# Side-chain preferences of a minibinder against a DUF1273 protein

## The starting design

The starting design was a 93-residue minibinder directed against a DUF1273 domain-containing protein from Oscillospiraceae. All structures and effects on binding were computed from predicted interfaces, not measured.

Target sequence: MNFYTVSLFGHRILDSPKEAEERLFAFLRELFSAPEYGCLEFLVGRNGDFDLLAASVVKRLIRAFGGERATLVLVLPYPTAEWRKNESELLNYYDEVEIFEESAKRFYKDAIGARNRKMIDRSNLVVCWLRNEHGGTFQAIRYAKMQGRKIRNLAGESGA

Starting binder sequence: MTYEFEGLELTEEQAKELKALKKEVEESEFDAELIVKYLIALAKLESGQGDPEFVAEEFLAELKEVARWYEDKGREEDAERVKEVRKEVKKKL

Predicted structure:
Amino acid sequence: MNFYTVSLFGHRILDSPKEAEERLFAFLRELFSAPEYGCLEFLVGRNGDFDLLAASVVKRLIRAFGGERATLVLVLPYPTAEWRKNESELLNYYDEVEIFEESAKRFYKDAIGARNRKMIDRSNLVVCWLRNEHGGTFQAIRYAKMQGRKIRNLAGESGA
Amino acid sequence: MTYEFEGLELTEEQAKELKALKKEVEESEFDAELIVKYLIALAKLESGQGDPEFVAEEFLAELKEVARWYEDKGREEDAERVKEVRKEVKKKL
Repeated sequence: MNFYTVSLFGHRILDSPKEAEERLFAFLRELFSAPEYGCLEFLVGRNGDFDLLAASVVKRLIRAFGGERATLVLVLPYPTAEWRKNESELLNYYDEVEIFEESAKRFYKDAIGARNRKMIDRSNLVVCWLRNEHGGTFQAIRYAKMQGRKIRNLAGESGA
Repeated sequence: MTYEFEGLELTEEQAKELKALKKEVEESEFDAELIVKYLIALAKLESGQGDPEFVAEEFLAELKEVARWYEDKGREEDAERVKEVRKEVKKKL
């Protein structure tokens, strides 16, 4: 099986959510349509506006192309109360949930950073919505660049 | 001479101060007042290097995340304390 793994990162607060959604949908649809990839794998968090938006876009494309085309994976930095209370609902929405349980005792910022690095290390492509050179998304993209990963920042595009 | 810490370029003394405060946070088993103090210190430094409005919005989001993290650990009183701080900060912005 030939997997193509894509991590999705963006800001917790989006000032242009419609624009982000349109650009993300258009780009990801190209990936879904491309015959040279095997099964697609999308890694997302659940820490803000972009994470929820990205998951919803992937879900729409899975619905359009079929469930065998891609897997949507939620990656959590530690076991959250939401996960513990809502396992069935989350597993109905996401195809898989992965939890970085080793970080349960860490400072939350360190746990989130470690989760982001694990996602990037596993990815063939990093897709992001990065407009500000501060915060966790910026730090994640800096790490991805240092690791030589392919990066596509949709916030810097003028439409496709 | 500058040092990189938490994605910021800092003087040697700024980096030492933040690292010491983070160590206090960890040694206190994540005391709510120390976490707030640490995050305020980070936000002040970020405001000097970036867009202050974006940094302020991110700081409010950070406090909300910390409150949730305390809830996830079953530390409800600490979560409520952080929520109070967030409300106070939001009124000043």

The binder's third helix lay across target R12 and Y108, reaching from H11 and N132 at one end to Y78, T80 and A81 at the other. Binder F30, I35, Y38 and W69 gathered around F107, in a target loop. Near the binder's N terminus, E4 formed a salt bridge with target R142, and E6 made a backbone hydrogen bond to Q139.

At each step, a script introduced mutations into the incumbent, the best design up to that point, and the two were compared.

## The charged flanks

The first step was K22F/R68K. Binder K22, in the first helix, had formed a salt bridge with target D110, and R68, in the third, with target E82. The pair was evaluated for its effect on binding, and the prediction was strongly unfavorable. F22 packed against target F107, but K68 found no stable partner. The original salt bridges disappeared, along with the E62 bridge to target R12 and the Y38 contact with F107. The new aromatic packing probably could not repay these losses.

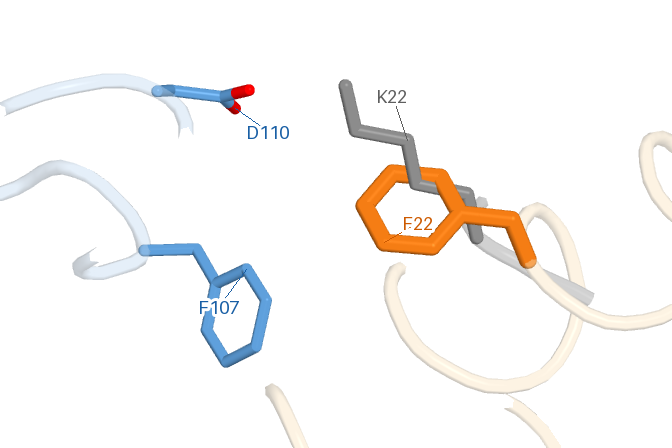
K22F near target F107 and D110, with the old side chain in gray, the new one in orange and target residues in blue. Throughout, dashed lines are the polar contacts of just the one model drawn; the discussion ignores those that don't recur across predictions.

E57K/E65Q altered the third helix, where E57 had grazed target I13, and E65 had paired with R12 while packing on Y108. Predicted affinity turned out higher. K57 formed a salt bridge with target D15, and Q65 kept the Y108 packing while hydrogen bonding to R12. Elsewhere, binder V25 reached F107 and D72 stopped packing on A81. Replacing an acid with a base near D15 plausibly helped, although neither mutation was tested alone. This variant became the incumbent.

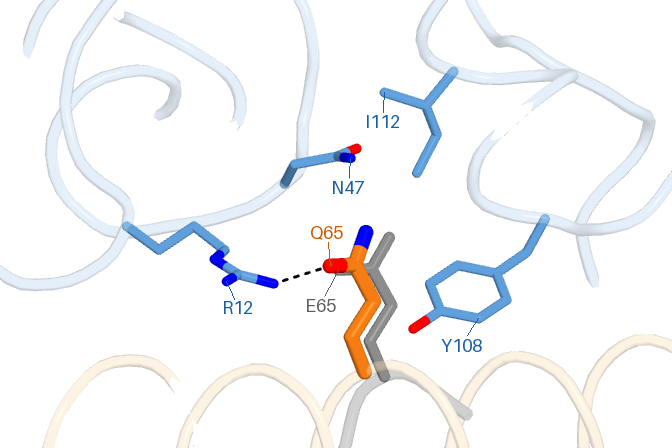
E65Q with target R12, N47, Y108 and I112.

## The edge around target H134

Binder E46, in the second helix, lay just within reach of target H134 and G135. Its mutation, E46L, weakened predicted binding. L46 packed on H134, and binder E6 exchanged its proximity to D110 for a salt bridge with K109. These apparently helpful contacts did not explain the decline.

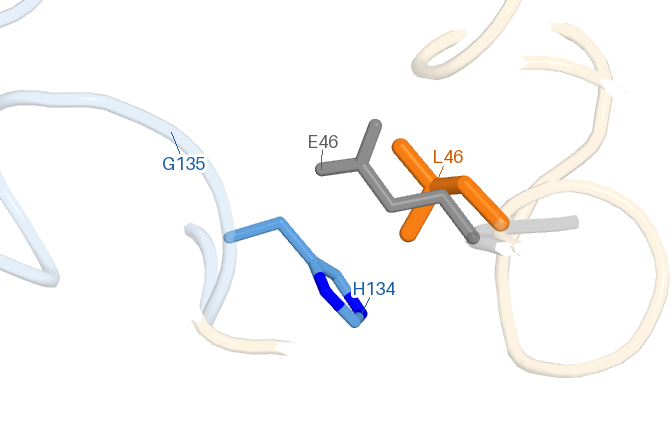
E46L beside target H134 and G135.

L8D/F54Y changed a second-strand leucine that brushed target H134 and a third-helix phenylalanine that packed on H11 and N132. With these mutations, the binder was expected to bind much less tightly. Y54 hydrogen bonded to the I13 backbone and packed on I13, N132 and H134, but D8 sat near the like-charged target E133. The K57 bridge to D15 and the V25 contact with F107 were lost. Repulsion at D8 may have contributed.

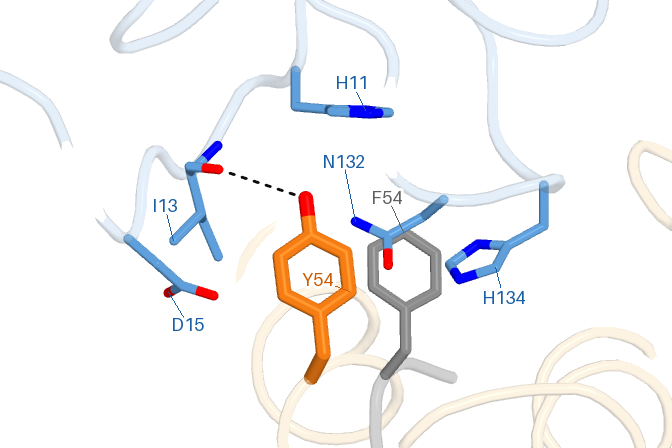
F54Y among target H11, I13, D15, N132 and H134.

## The center, around target R12, F107 and Y108

L39E/E62I replaced L39, a second-helix residue in slight contact with target Y108 and K109, and E62 in the third helix. E62 had formed salt bridges with R12 and K109, and both hydrogen bonded to and packed on Y108. The computed verdict was strongly unfavorable. The variant could not be placed reliably on the target. Isoleucine can make none of glutamate's polar interactions, and a charge at position 39 may also have disturbed the binder's own packing.

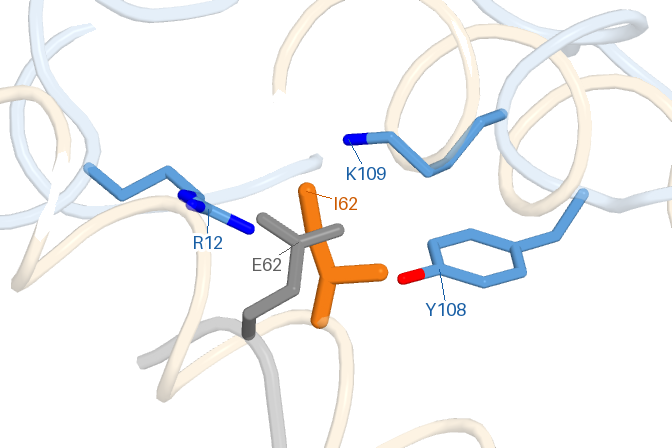
E62I laid onto the incumbent's pose, with target R12, Y108 and K109.

G7E/E62I combined the same mutation of E62 with one at a loop glycine that skirted target F138, Q139 and R142. Modelled affinity turned out far lower, and the binding mode was again uncertain. The shared loss of the carboxylate between R12 and K109 was the likeliest cause, though G7E could have added to it.

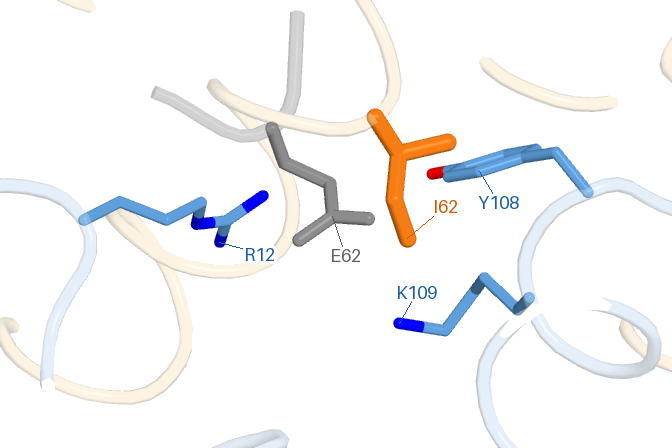
E62I from G7E/E62I, superposed on the incumbent's pose near target R12, Y108 and K109.

Binder W69, late in the third helix, packed against target Y78, F107 and Y108. W69Q alone greatly weakened predicted binding and left no dependable model of the complex. A smaller, polar glutamine presumably could not replace the broad indole surface among these aromatic rings.

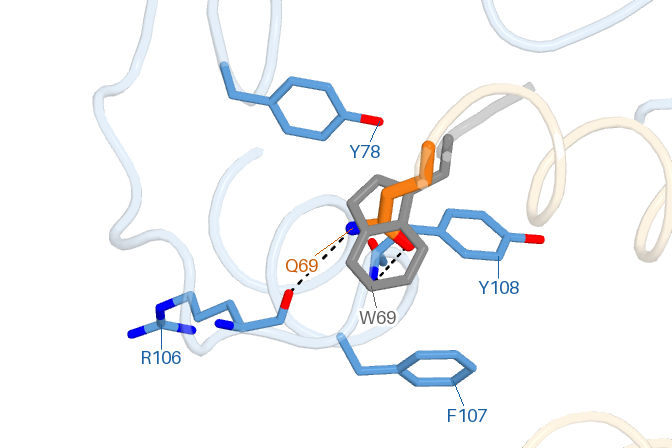
W69Q with target Y78, R106, F107 and Y108.

With L8A/Y38W, which shortened the leucine near target H134 and enlarged a second-helix tyrosine resting on F107, the binder was expected to bind far less tightly. A8 remained marginal to the interface, while W38 packed on F107 and K109. Binder E6 gained a salt bridge with K109 and contacts with G135, whereas V25 lost F107. The contacts offered no clear explanation, although either mutation might have strained the binder's fold.

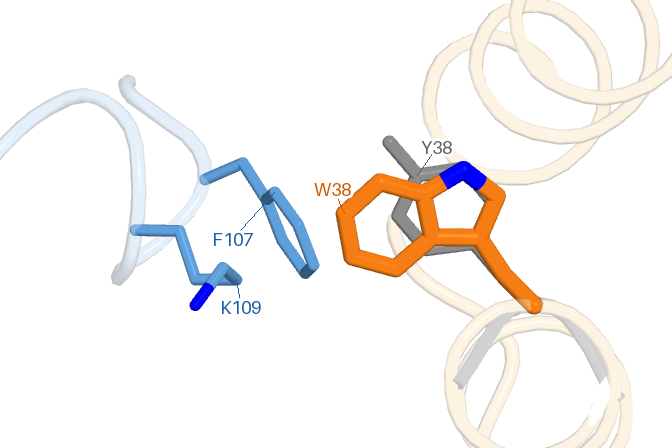
Y38W beside target F107 and K109.

V25S/K73D affected V25, which packed on target F107 from the first helix, and K73, which only grazed A104. The prediction for binding was markedly unfavorable. Neither new residue held a lasting contact with the target. Binder Y38 lost F107 as L39 gained it, F30 reached R106, and Q49 made a backbone hydrogen bond to H134. A polar serine may have unsettled the hydrophobic group around F107, but its effect could not be separated from that of K73D.

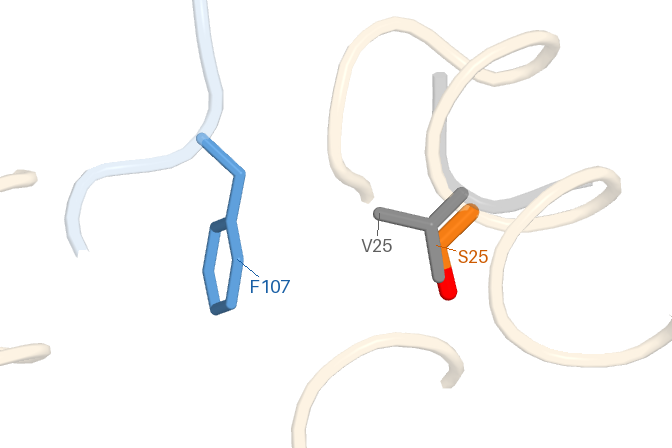
V25S near target F107.

E26D/W69Q shortened a first-helix acid lying near the like-charged target D110 and again replaced the tryptophan that met Y78, F107 and Y108. Predicted affinity came out far lower, without a credible bound arrangement. W69Q had done as much by itself, so little could be learned about E26D.

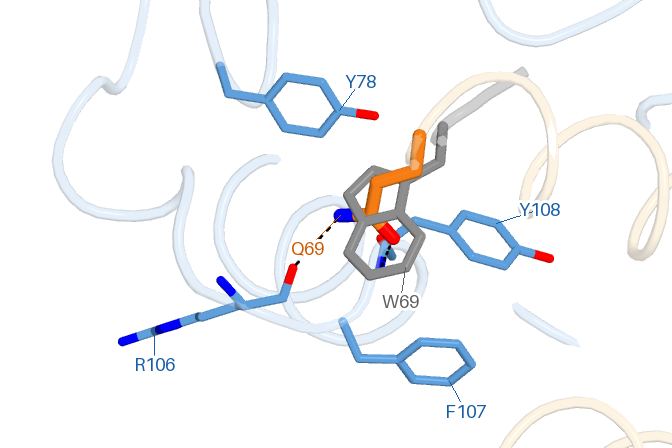
W69Q from E26D/W69Q, shown with target Y78, R106, F107 and Y108.

Binder E6 also lay near target D110, in addition to its backbone hydrogen bond to Q139. E6R/W69F reversed its charge and put a smaller ring against the target's aromatic cluster. The pair sharply weakened modelled binding, and the binder's position became uncertain. Phenylalanine may have been too small to stand in for tryptophan, although E6R could equally have been responsible.

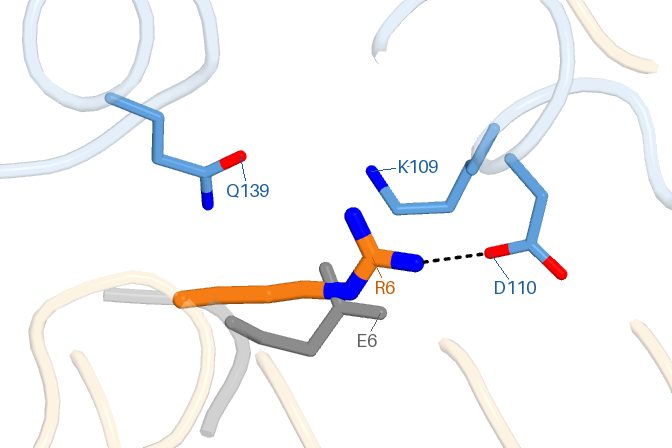
E6R near target K109, D110 and Q139.

## The end of the binder's second helix

Q49H changed a residue that had only a glancing contact with target H134 in the incumbent. The binder was expected to bind about as tightly as before. H49 made no persistent contact with the target, consistent with a peripheral side chain that contributed little. The incumbent was retained.

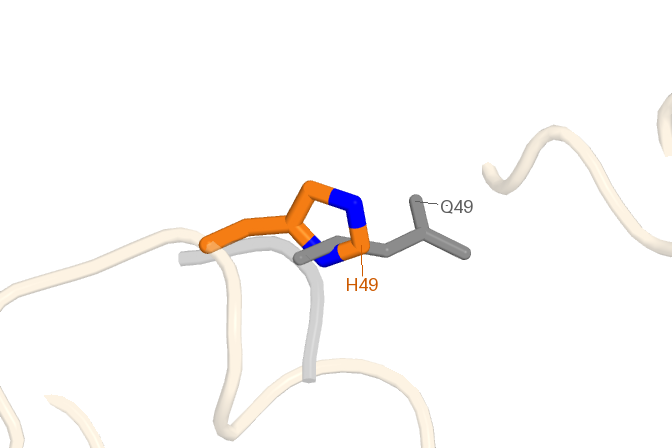
Q49H with the earlier binder laid onto the variant's pose, where no target residue is near enough to be drawn.

## The face of the binder's third helix

E58D/V66W shortened an acid paired with target R12 and enlarged a valine packed on Y108. The computed effect on binding was strongly unfavorable, and no trustworthy pose emerged. Tryptophan could have crowded Y108, and aspartate could have fallen short of R12, but the step did not distinguish these possibilities.

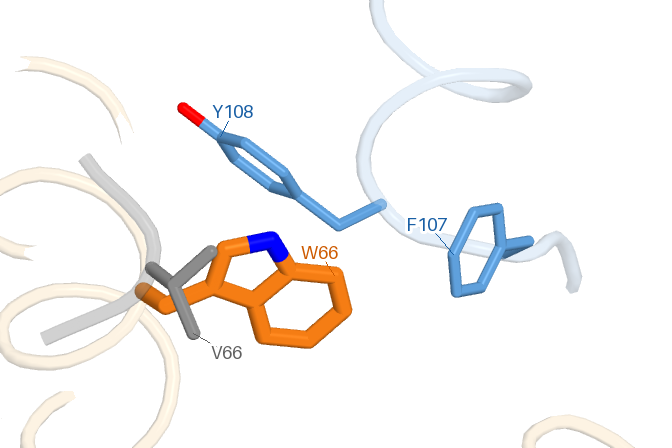
V66W beside target F107 and Y108.

V66A instead trimmed the valine that rested on target Y108. Predicted affinity turned out higher. A66 still packed on Y108, although binder V25 no longer contacted F107. Alanine favors helices more than the β-branched valine does, and its smaller size may have let the helix settle more comfortably against the ring. This variant, carrying E57K/E65Q/V66A, became the incumbent.

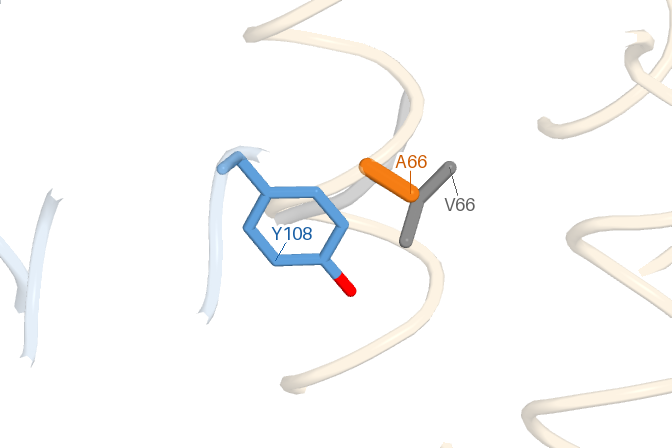
V66A against target Y108.

F54Y/W69Q added a hydroxyl to F54, now packed on target H11, N132 and H134, and removed the indole from among Y78, F107 and Y108. The pair greatly weakened predicted binding, with no reliable placement of the binder. As in the earlier steps containing W69Q, the lost aromatic packing was probably sufficient cause.

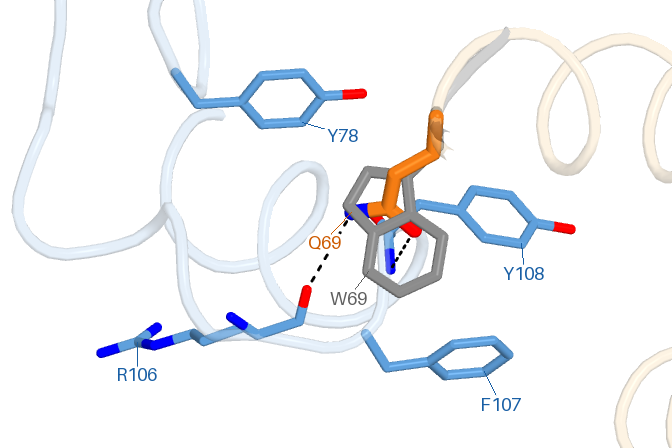
W69Q from F54Y/W69Q, among target Y78, R106, F107 and Y108.

F54Y/A61V paired the same mutation of F54 with enlargement of an alanine that packed on target R12. The binder was expected to bind roughly as tightly, and the incumbent stayed. Y54 packed only on N132, V61 touched R12 and I13, and binder E58 also reached I13, while the K57 bridge to D15 disappeared. Gains and losses may have cancelled. Tyrosine was thus tolerable in this setting, suggesting that its partner mutations mattered in the earlier declines.

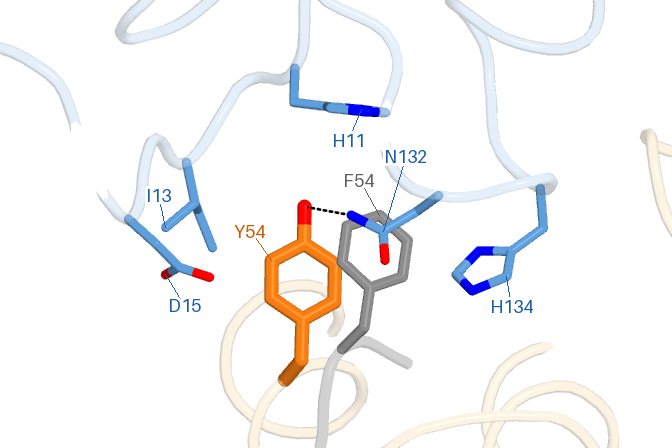
F54Y from F54Y/A61V, with target H11, I13, D15, N132 and H134.

E62M, made alone, replaced the glutamate that engaged target R12, Y108 and K109. The predicted effect on binding was strongly unfavorable, and the complex could not be modelled with confidence. Methionine has a similar reach but no charge, so this result, together with the E62I variants, pointed to a need for the carboxylate.

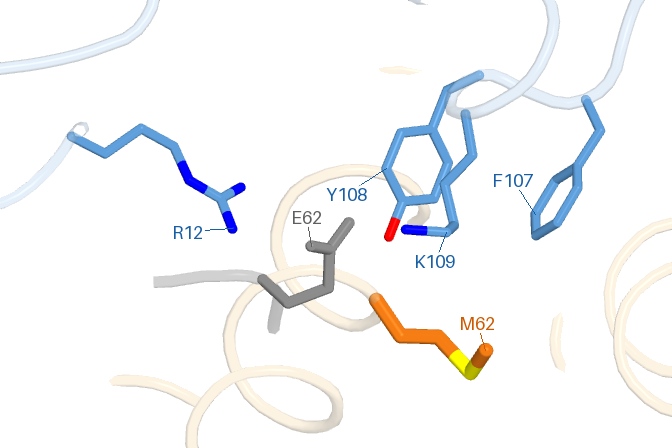
E62M laid onto the incumbent's pose, with target R12, F107, Y108 and K109.

## The resulting design and the target's preferences

The best design overall carried E57K/E65Q/V66A. It had a confidently modelled interface and was predicted to bind far better than the starting design.

Final binder sequence: MTYEFEGLELTEEQAKELKALKKEVEESEFDAELIVKYLIALAKLESGQGDPEFVAKEFLAELKQAARWYEDKGREEDAERVKEVRKEVKKKL

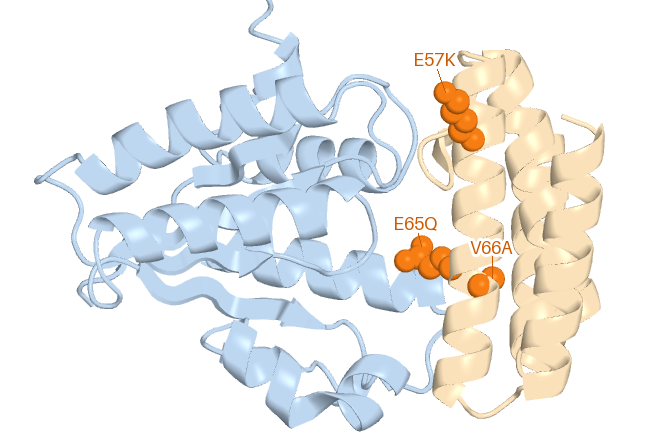
The whole final complex, with the target in pale blue, the binder in pale orange and the side chains that differ from the start as orange spheres.

The predictions favored an interface carried by the binder's third helix. The clearest requirements were glutamate at position 62, between target R12, Y108 and K109, and tryptophan at 69, against Y78, F107 and Y108. Position 66 was best served by a small alanine facing Y108. Lysine at 57, opposite D15, and glutamine at 65, against R12, Y108 and I112, were favored as a pair. The best model also kept binder F30, I35 and Y38 around target F107, an aromatic ring at 54 near N132, and salt bridges from binder E4, K22 and E58 to target R142, D110 and R12, respectively.

The predictions argued against hydrophobic replacements for E62, glutamine at 69 and leucine at 46. Less directly, since the evidence came from paired mutations, they discouraged bulk at 66, mutation of L8, and trading away the salt bridges of K22 and R68. Additional contacts alone did not ensure better predicted binding.